The surface our binder covers is a set of strands and their adjoining loops on a copper-binding protein from Sphingomonadales. The binder is a nanobody, numbered sequentially along its chain rather than by an antibody scheme. Every structure and binding effect here is computed, not measured.

The target: MKKTLMIATLMAVPLTLSACGKKTEQPAPVATQAMDKQAMDAMAAPAAPKTGSGEGKVVSVNASTGAITIEHGPIQQIDWPAMTMGFTAKPELLKGIAAGDKVAFEIKGSGENYEVTSIRKE

The starting nanobody: QVQLQESGGGLVQAGGSLRLSCAASGNPISDIVSGWYRQAPGKEREFVASINADDFTLYADSVKGRFTISRDNAKNTVYLQMNSLKPEDTAVYYCAVSLDPYFFFRNSYDYWGQGTQVTVSS

Co-folded model of the target and the binder:
Amino acid sequence: MKKTLMIATLMAVPLTLSACGKKTEQPAPVATQAMDKQAMDAMAAPAAPKTGSGEGKVVSVNASTGAITIEHGPIQQIDWPAMTMGFTAKPELLKGIAAGDKVAFEIKGSGENYEVTSIRKE
Amino acid sequence: QVQLQESGGGLVQAGGSLRLSCAASGNPISDIVSGWYRQAPGKEREFVASINADDFTLYADSVKGRFTISRDNAKNTVYLQMNSLKPEDTAVYYCAVSLDPYFFFRNSYDYWGQGTQVTVSS
């Protein structure tokens, strides 16, 4: 289980020793000691989103749903090989993008959902 | 139309392993995206792992390094090997497929299995 984190209580120094009354027993924190990463990664600090940039050819686009499929080269920042993959994007970004276009793009995401955050024709 | 049948769930001690299977009929899984999702009581369904037509895999951070998705095209079956199981992995596990070979968009899965229960006791 994890987190994050260190044992060091990160609170700013609470200068008021008698101010305990304002935040009495709050929910027990689960991070008891230095988190053992493998034991409980615990807890799951939210995974940081991954970002990357790539170039490729648009295979298909549906601007009304915000869907775009790109046959792209490697995305080095996240160790993805060259492949064809679908992404989401805000529909405004997809205006003027059509199948067959060569594009440069940036992505952000985690797990199974990756979003194109910028895209331009080349 | 595709029908999916999960199997391989059960009760296992923490630290143990299980292998889930998802047999598909009606469409070859070699040309589509297959995924595993899970839902614990009182929680929303969450992504576990996916594999696309090019054998590219994605995993939720909470299972990376412990779970492995794979498929056997001759048996038209997708597998989830689950090692180092933890009580937090307790859930109903669902297999899902999308008819789009490259689209990992979470809400685009077209067919779902009935689920198989995995219970990890401490």
């Amino acid at each position: 289980m994890k987190k994050t984190l260190m044992i060091a209580t990160l609170m700013a120094v609470p200068l008021t020793l008698s101010a305990c009354g304002k935040k009495t027993e709050q929910p027990a924190p689960v991070a008891t000691q230095a988190m053992d990463k493998q034991a409980m990664d615990a807890m799951a600090a939210p995974a940081a989103p991954k970002t990357g940039s790539g170039e490729g050819k648009v295979v298909s686009v549906n601007a009304s749903t915000g869907a775009i499929t790109i046959e792209h080269g490697p995305i080095q920042q996240i160790d993805w090989p060259a492949m064809t993959m679908g992404f989401t994007a805000k529909p405004e970004l997809l205006k003027g993008i059509a199948a067959g276009d060569k594009v440069a793009f940036e992505i952000k995401g985690s797990g199974e959902n990756y979003e194109v955050t910028s895209i331009r024709k080349e | 139309q595709v029908q999916l049948q999960e199997s391989g769930g059960g009760l296992v001690q923490a630290g143990g392993s299980l292998r889930l299977s998802c047999a598909a009929s009606g469409n070859p899984i070699s040309d589509i995206v297959s995924g595993w999702y899970r839902q614990a009581p009182g929680k929303e369904r969450e992504f576990v792992a996916s594999i696309n037509a090019d054998d590219f895999t994605l995993y939720a951070d909470s299972v990376k390094g412990r779970f492995t998705i794979s498929r056997d095209n001759a048996k038209n079956t997708v597998y989830l090997q689950m090692n180092s199981l933890k009580p937090e992995d307790t859930a109903v596990y669902y297999c899902a497929v999308s008819l789009d070979p490259y689209f990992f968009f979470r809400n685009s899965y077209d067919y779902w299995g009935q689920g198989t229960q995995v219970t990890v006791s401490s």

At the outset, the binder's CDR3 lies along the target strand running from Met83 to Thr88. Its CDR2 covers the target's Trp80, Pro81 and Met83, while framework residues Tyr37 and Phe47 meet the target's loop at Glu112. Each mutant is built on the baseline, the best design so far. All mutations are in the binder, and the residues they are said to touch belong to the target.

We begin with I32Y, A53P and R106H. Ile32 and Ala53 have no lasting hold on the target, and Arg106 grazes Asn113. How would you characterise the outcome? Predicted binding improves, and this mutant becomes the baseline. Tyr32 and Pro53 remain out of contact, but His106 makes a backbone hydrogen bond to Glu112, and the binder's Tyr102 now reaches Met85. These contacts may help, though we cannot divide the credit among three mutations.

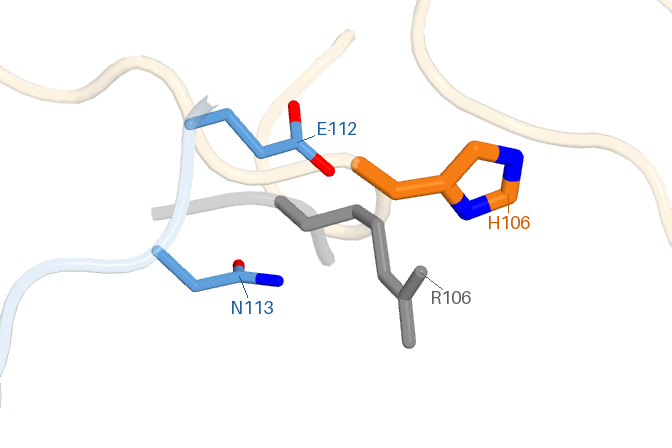
R106H beside the target's Glu112 and Asn113, with the old side chain gray, the new one orange and target residues blue. Here and below, any dashes link polar atoms that lie close in one sampled model; the text goes by what most predictions agree on, which may be fewer bonds.

Phe105, in CDR3, rests against Phe87, Thr88 and Asn113. Does F105G disrupt association? No, association is predicted to improve, and we keep the mutation. Gly105 only brushes Glu112 and Asn113, but the binder repositions, bringing its Leu58 against Glu112 and letting its Tyr109 hydrogen-bond there. The bulky ring may have been holding the binder out of a better fit.

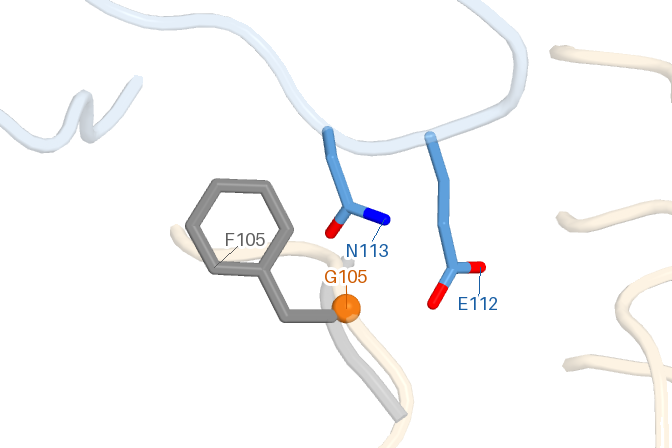
F105G near the target's Glu112 and Asn113, with the old binder overlaid on the new pose.

Ser50 in CDR2 lightly touches Glu112, and Gly105 brushes Glu112 and Asn113. Is S50K with G105Y a gain or a loss? Seemingly a loss in the model, so the baseline stands. Lys50 forms a salt bridge with Glu112 and a hydrogen bond to its backbone, and Tyr105 leans on Phe87. Yet the binder moves, and its Tyr109 loses the hydrogen bond to Glu112. Renewed bulk at 105 is a plausible cause, though the lysine may share the blame.

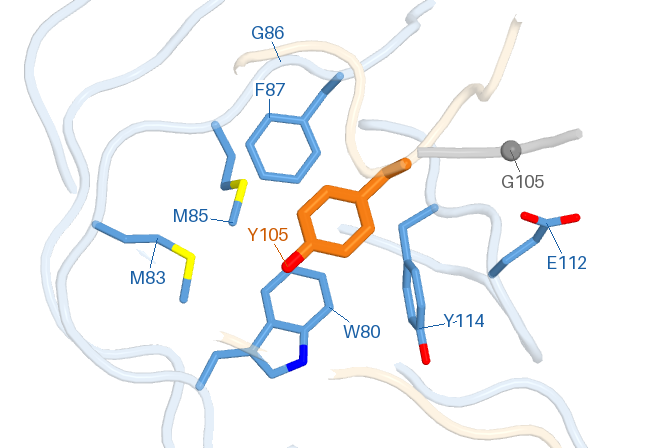
G105Y among target residues including Met85, Phe87 and Glu112, with the old binder overlaid on the new pose.

Now take L58K, Y102R and F104V. Leu58 contacts Trp80 and Glu112, and Phe104 contacts Met85 and Glu112. Tyr102 lies against Thr69 and Thr84, with a backbone-to-backbone hydrogen bond to Gly86. Is the combination positive, negative or null for affinity? Strongly negative, by the prediction, and we discard it. The model finds no reliable placement, so we have no new contacts to read. Trading two packing side chains for charged ones while shrinking a third may remove too much nonpolar surface.

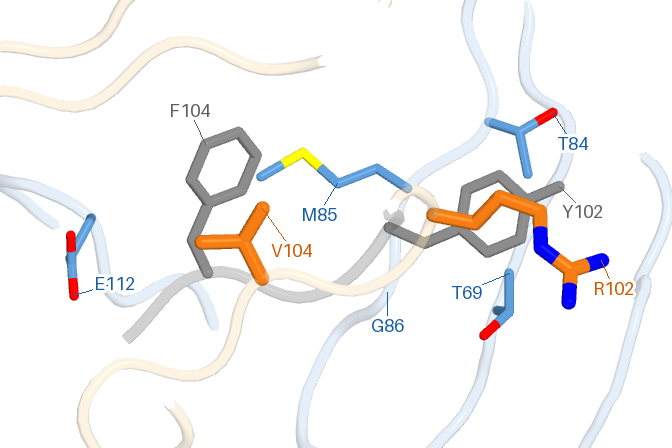
Y102R and F104V near the target's Thr69, Thr84, Met85, Gly86 and Glu112, with the mutant overlaid on the earlier pose.

Phe56, in CDR2, covers Trp80, Pro81 and Met83. Is the F56I mutant a poorer binder than the baseline? Yes, it is predicted to be poorer, and Phe56 stays. Isoleucine keeps Pro81 and Met83 but loses Trp80. As the binder resettles, its Leu58 trades Glu112 for Met83 and its Lys64 gains a salt bridge with Asp79. A broad aromatic face probably suits this tryptophan and proline patch better than a short, branched chain.

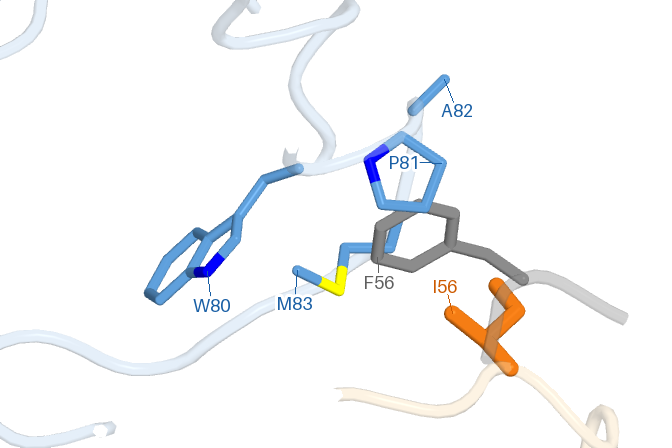
F56I beside the target's Trp80, Pro81, Ala82 and Met83.

Return to Gly105 and its faint contact with Glu112 and Asn113. Would G105L strengthen the grip? No, the computed grip is far weaker, and we keep glycine. Leu105 reaches Thr88, and the binding geometry changes. With this mutation standing alone, we have firmer grounds to infer that large side chains fit poorly here, aromatic or not.

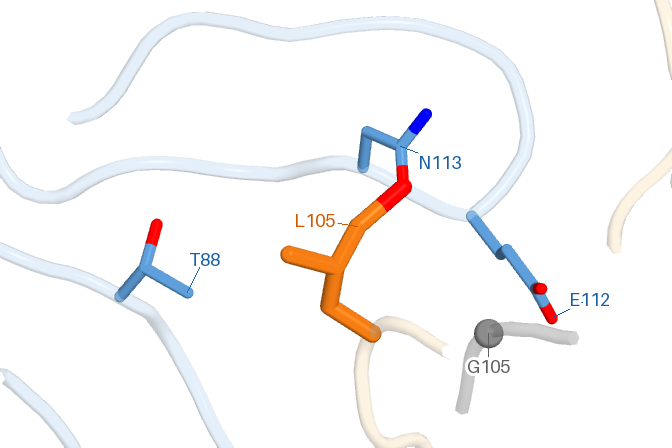
G105L near the target's Thr88, Glu112 and Asn113.

Consider S50Y, L58M and F103Q. Ser50 grazes Glu112, Leu58 meets Trp80 and Glu112, and Phe103 lies over Gly86 and Phe87. What becomes of binding? It is predicted to be severely impaired, so none is retained. Tyr50 and Gln103 merely skim Met85, and Met58 sits against Gly111. In the altered pose, the binder's Phe56 picks up Met85, and its Phe104 picks up Trp80 and Tyr114. These apparently cannot replace the lost packing, but no single mutation can be blamed.

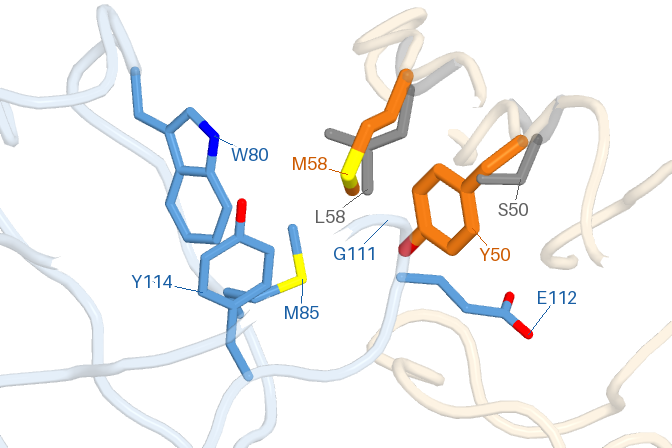
L58M and S50Y among the target's Trp80, Met85, Gly111, Glu112 and Tyr114, with the old binder overlaid on the new pose.

Tyr59 just reaches Gly111, while Tyr109 both presses against Glu112 and hydrogen-bonds to it. Does Y59H with Y109Q disrupt association? Yes, severely in the prediction, and the baseline is unchanged. No dependable pose emerges. Glutamine can hydrogen-bond but lacks a ring, which might matter, although the change at 59 could also be responsible.

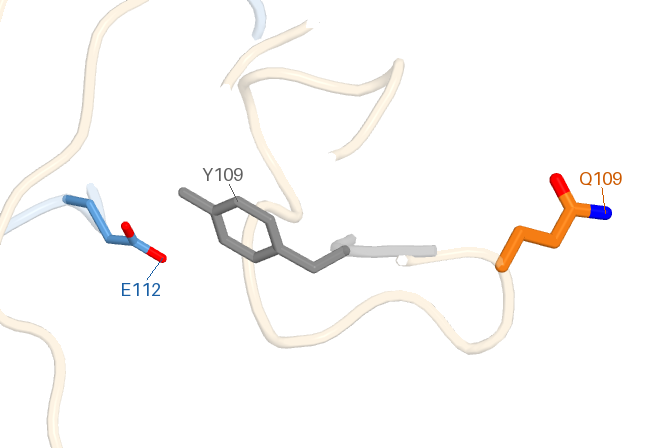
Y109Q near the target's Glu112, with the mutant overlaid on the earlier pose.

Next come F56H, Y59F and Y109L. Phe56 covers Trp80, Pro81 and Met83, Tyr59 brushes Gly111, and Tyr109 bonds to Glu112. Would you call this a gain or a loss? Seemingly a heavy loss of predicted binding, and we set it aside. Again the binder cannot be placed with confidence. Histidine brings polarity to a largely nonpolar patch, and leucine offers a glutamate no side-chain hydrogen bond, so both ends of the interface may suffer.

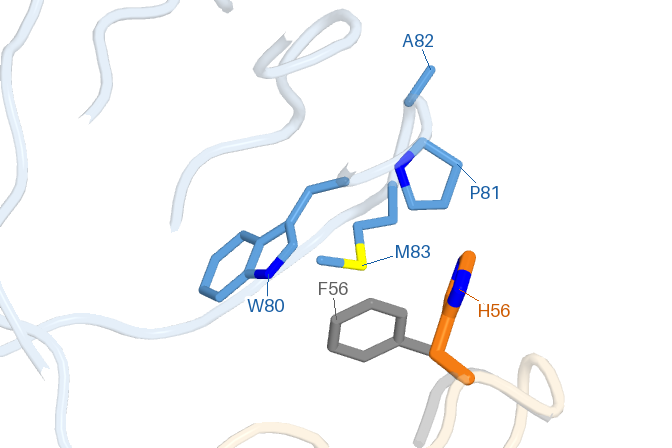
F56H near the target's Trp80, Pro81 and Met83, with the mutant overlaid on the earlier pose.

Take the same tyrosines, Tyr59 by Gly111 and Tyr109 bonded to Glu112. How do you rate Y59S with Y109H for affinity? Most likely null, as modelled, so the baseline stays. The pose adjusts, with Ser59 grazing Gly111 and His109 only grazing Glu112. The hydrogen bond from 109 thus appears dispensable. Perhaps a ring there is enough, but every test at 109 also changes 59, and the contacts do not settle it.

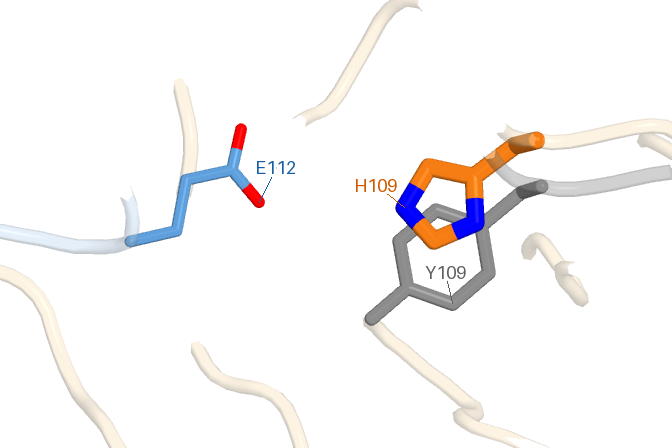
Y109H beside the target's Glu112.

Tyr102 rests on Thr69 and Thr84 and pairs its backbone with Gly86. Does Y102W make a poorer binder? Yes, a poorer one by computation, and tyrosine remains. Tryptophan keeps all those contacts, so they do not explain the result. The binder does shift, perhaps to accommodate the larger ring.

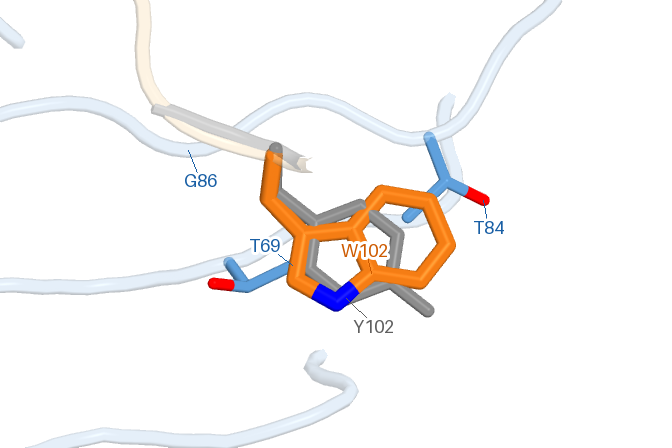
Y102W beside the target's Thr69, Thr84 and Gly86, with the old binder overlaid on the new pose.

Phe104 sits against Met85 and Glu112. Would F104R strengthen the grip? No, predicted binding stays roughly where it was, and we do not adopt it. The pose moves, and arginine finds no stable partner, not even the acidic Glu112. The phenylalanine's packing seems to contribute little.

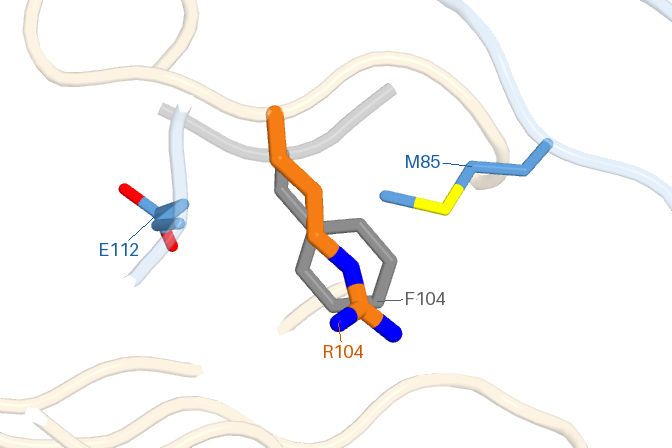
F104R near the target's Met85 and Glu112.

Tyr102 meets Thr69, Thr84 and the Gly86 backbone, and its neighbour Phe103 covers Gly86 and Phe87. What is the outcome of Y102F with F103L? Computed binding is essentially unchanged, as is our baseline. With some repositioning, Phe102 keeps the old contacts and adds Met85, while Leu103 keeps Gly86 but loses Phe87. Unless the two effects cancel, neither the hydroxyl at 102 nor the ring at 103 seems essential.

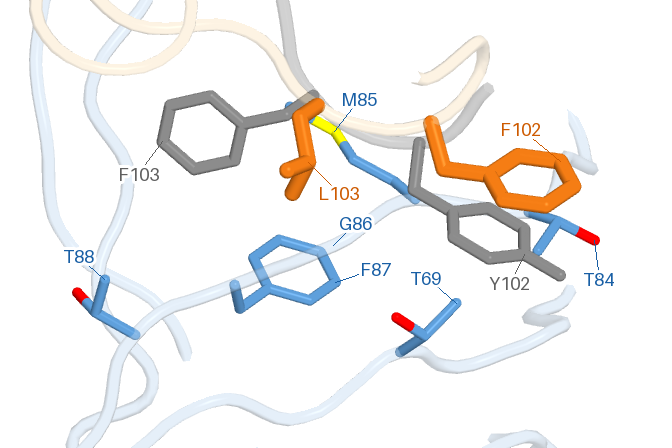
Y102F and F103L along the target's Thr69 and Thr84 to Thr88.

Neither Ser34 in CDR1 nor Asp54 in CDR2 has a persistent contact with the target. Does S34M with D54K disrupt association? No, the model has it promoted, and both mutations join the baseline. Neither new residue engages the target, but the binder shifts and its Phe56 gains Met85. The effect may be indirect, through loop shape or overall charge; the contacts cannot tell us.

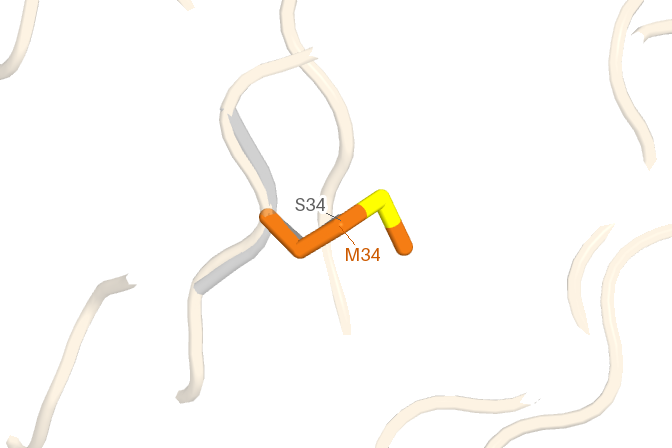
S34M, with the old binder overlaid on the new pose and no target residue close enough to draw.

In this baseline, Gly105 makes a backbone hydrogen bond to Glu112, while Asp100 has no regular partner on the target. Is D100F with G105S a gain or a loss? Seemingly a gain in predicted binding, and we keep both. Phe100 stays out of contact. Ser105 pairs backbones with Gly86, hydrogen-bonds to the backbone of Gly86 and Tyr114, and nestles against Phe87 and Asn113. The binder's Phe103 gains Met83, Met85 and its own backbone bond to Gly86.

The accompanying shift costs the binder's Tyr37 its packing against Glu112, Ser50 a hydrogen bond to that residue, and Phe56 its contact with Met85. Serine plausibly fits where larger residues cannot while adding a useful hydroxyl, though D100F may contribute too.

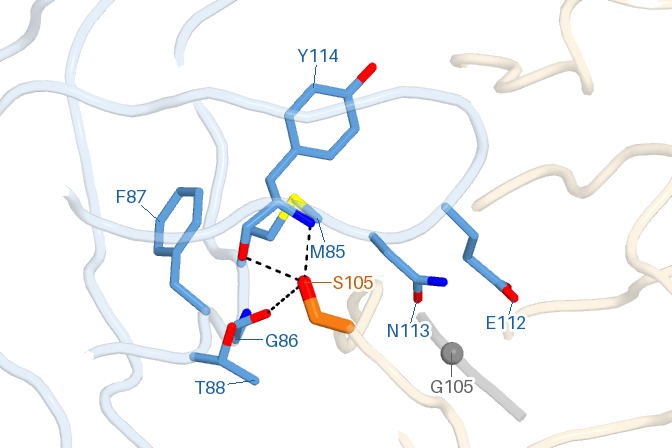
G105S among target residues including Gly86, Phe87, Asn113 and Tyr114, with the old binder overlaid on the new pose.

This mutant is the best overall, predicted to bind far better than the start and with a confidently modelled interface. It carries I32Y, S34M, A53P, D54K, D100F, G105S and R106H.

The final nanobody: QVQLQESGGGLVQAGGSLRLSCAASGNPISDYVMGWYRQAPGKEREFVASINPKDFTLYADSVKGRFTISRDNAKNTVYLQMNSLKPEDTAVYYCAVSLFPYFFSHNSYDYWGQGTQVTVSS

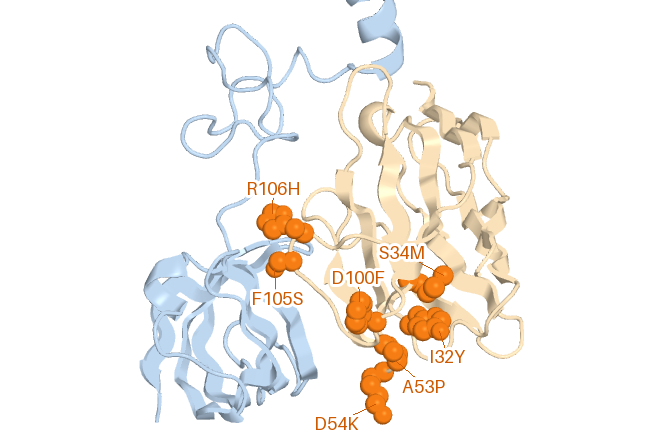
The whole final complex, target pale blue and binder pale orange, with side chains that differ from the start as orange spheres.

So what does this target want? The predictions favor a CDR3 that hydrogen-bonds to the backbone of the target's Gly86, with a small residue at binder position 105, glycine or, in the best design, serine. They favor a tyrosine-sized ring at 102 over the target's Thr69 and Thr84, and a nonpolar side chain at 103 along the same strand. On the target's Trp80 patch they favor the binder's Phe56, with Leu58 alongside. The binder's Tyr37, Phe47 and Tyr109 surround the target's Glu112, and its His106 meets Asn113, though their separate contributions are untested. Binder position 104 appears more forgiving.

The predictions argue against bulk at 105, tryptophan at 102, isoleucine at 56, and replacing several packing residues at once with polar or charged ones. Nor do they reliably reward an extra contact, even a salt bridge, when the rest of the binder moves as it forms.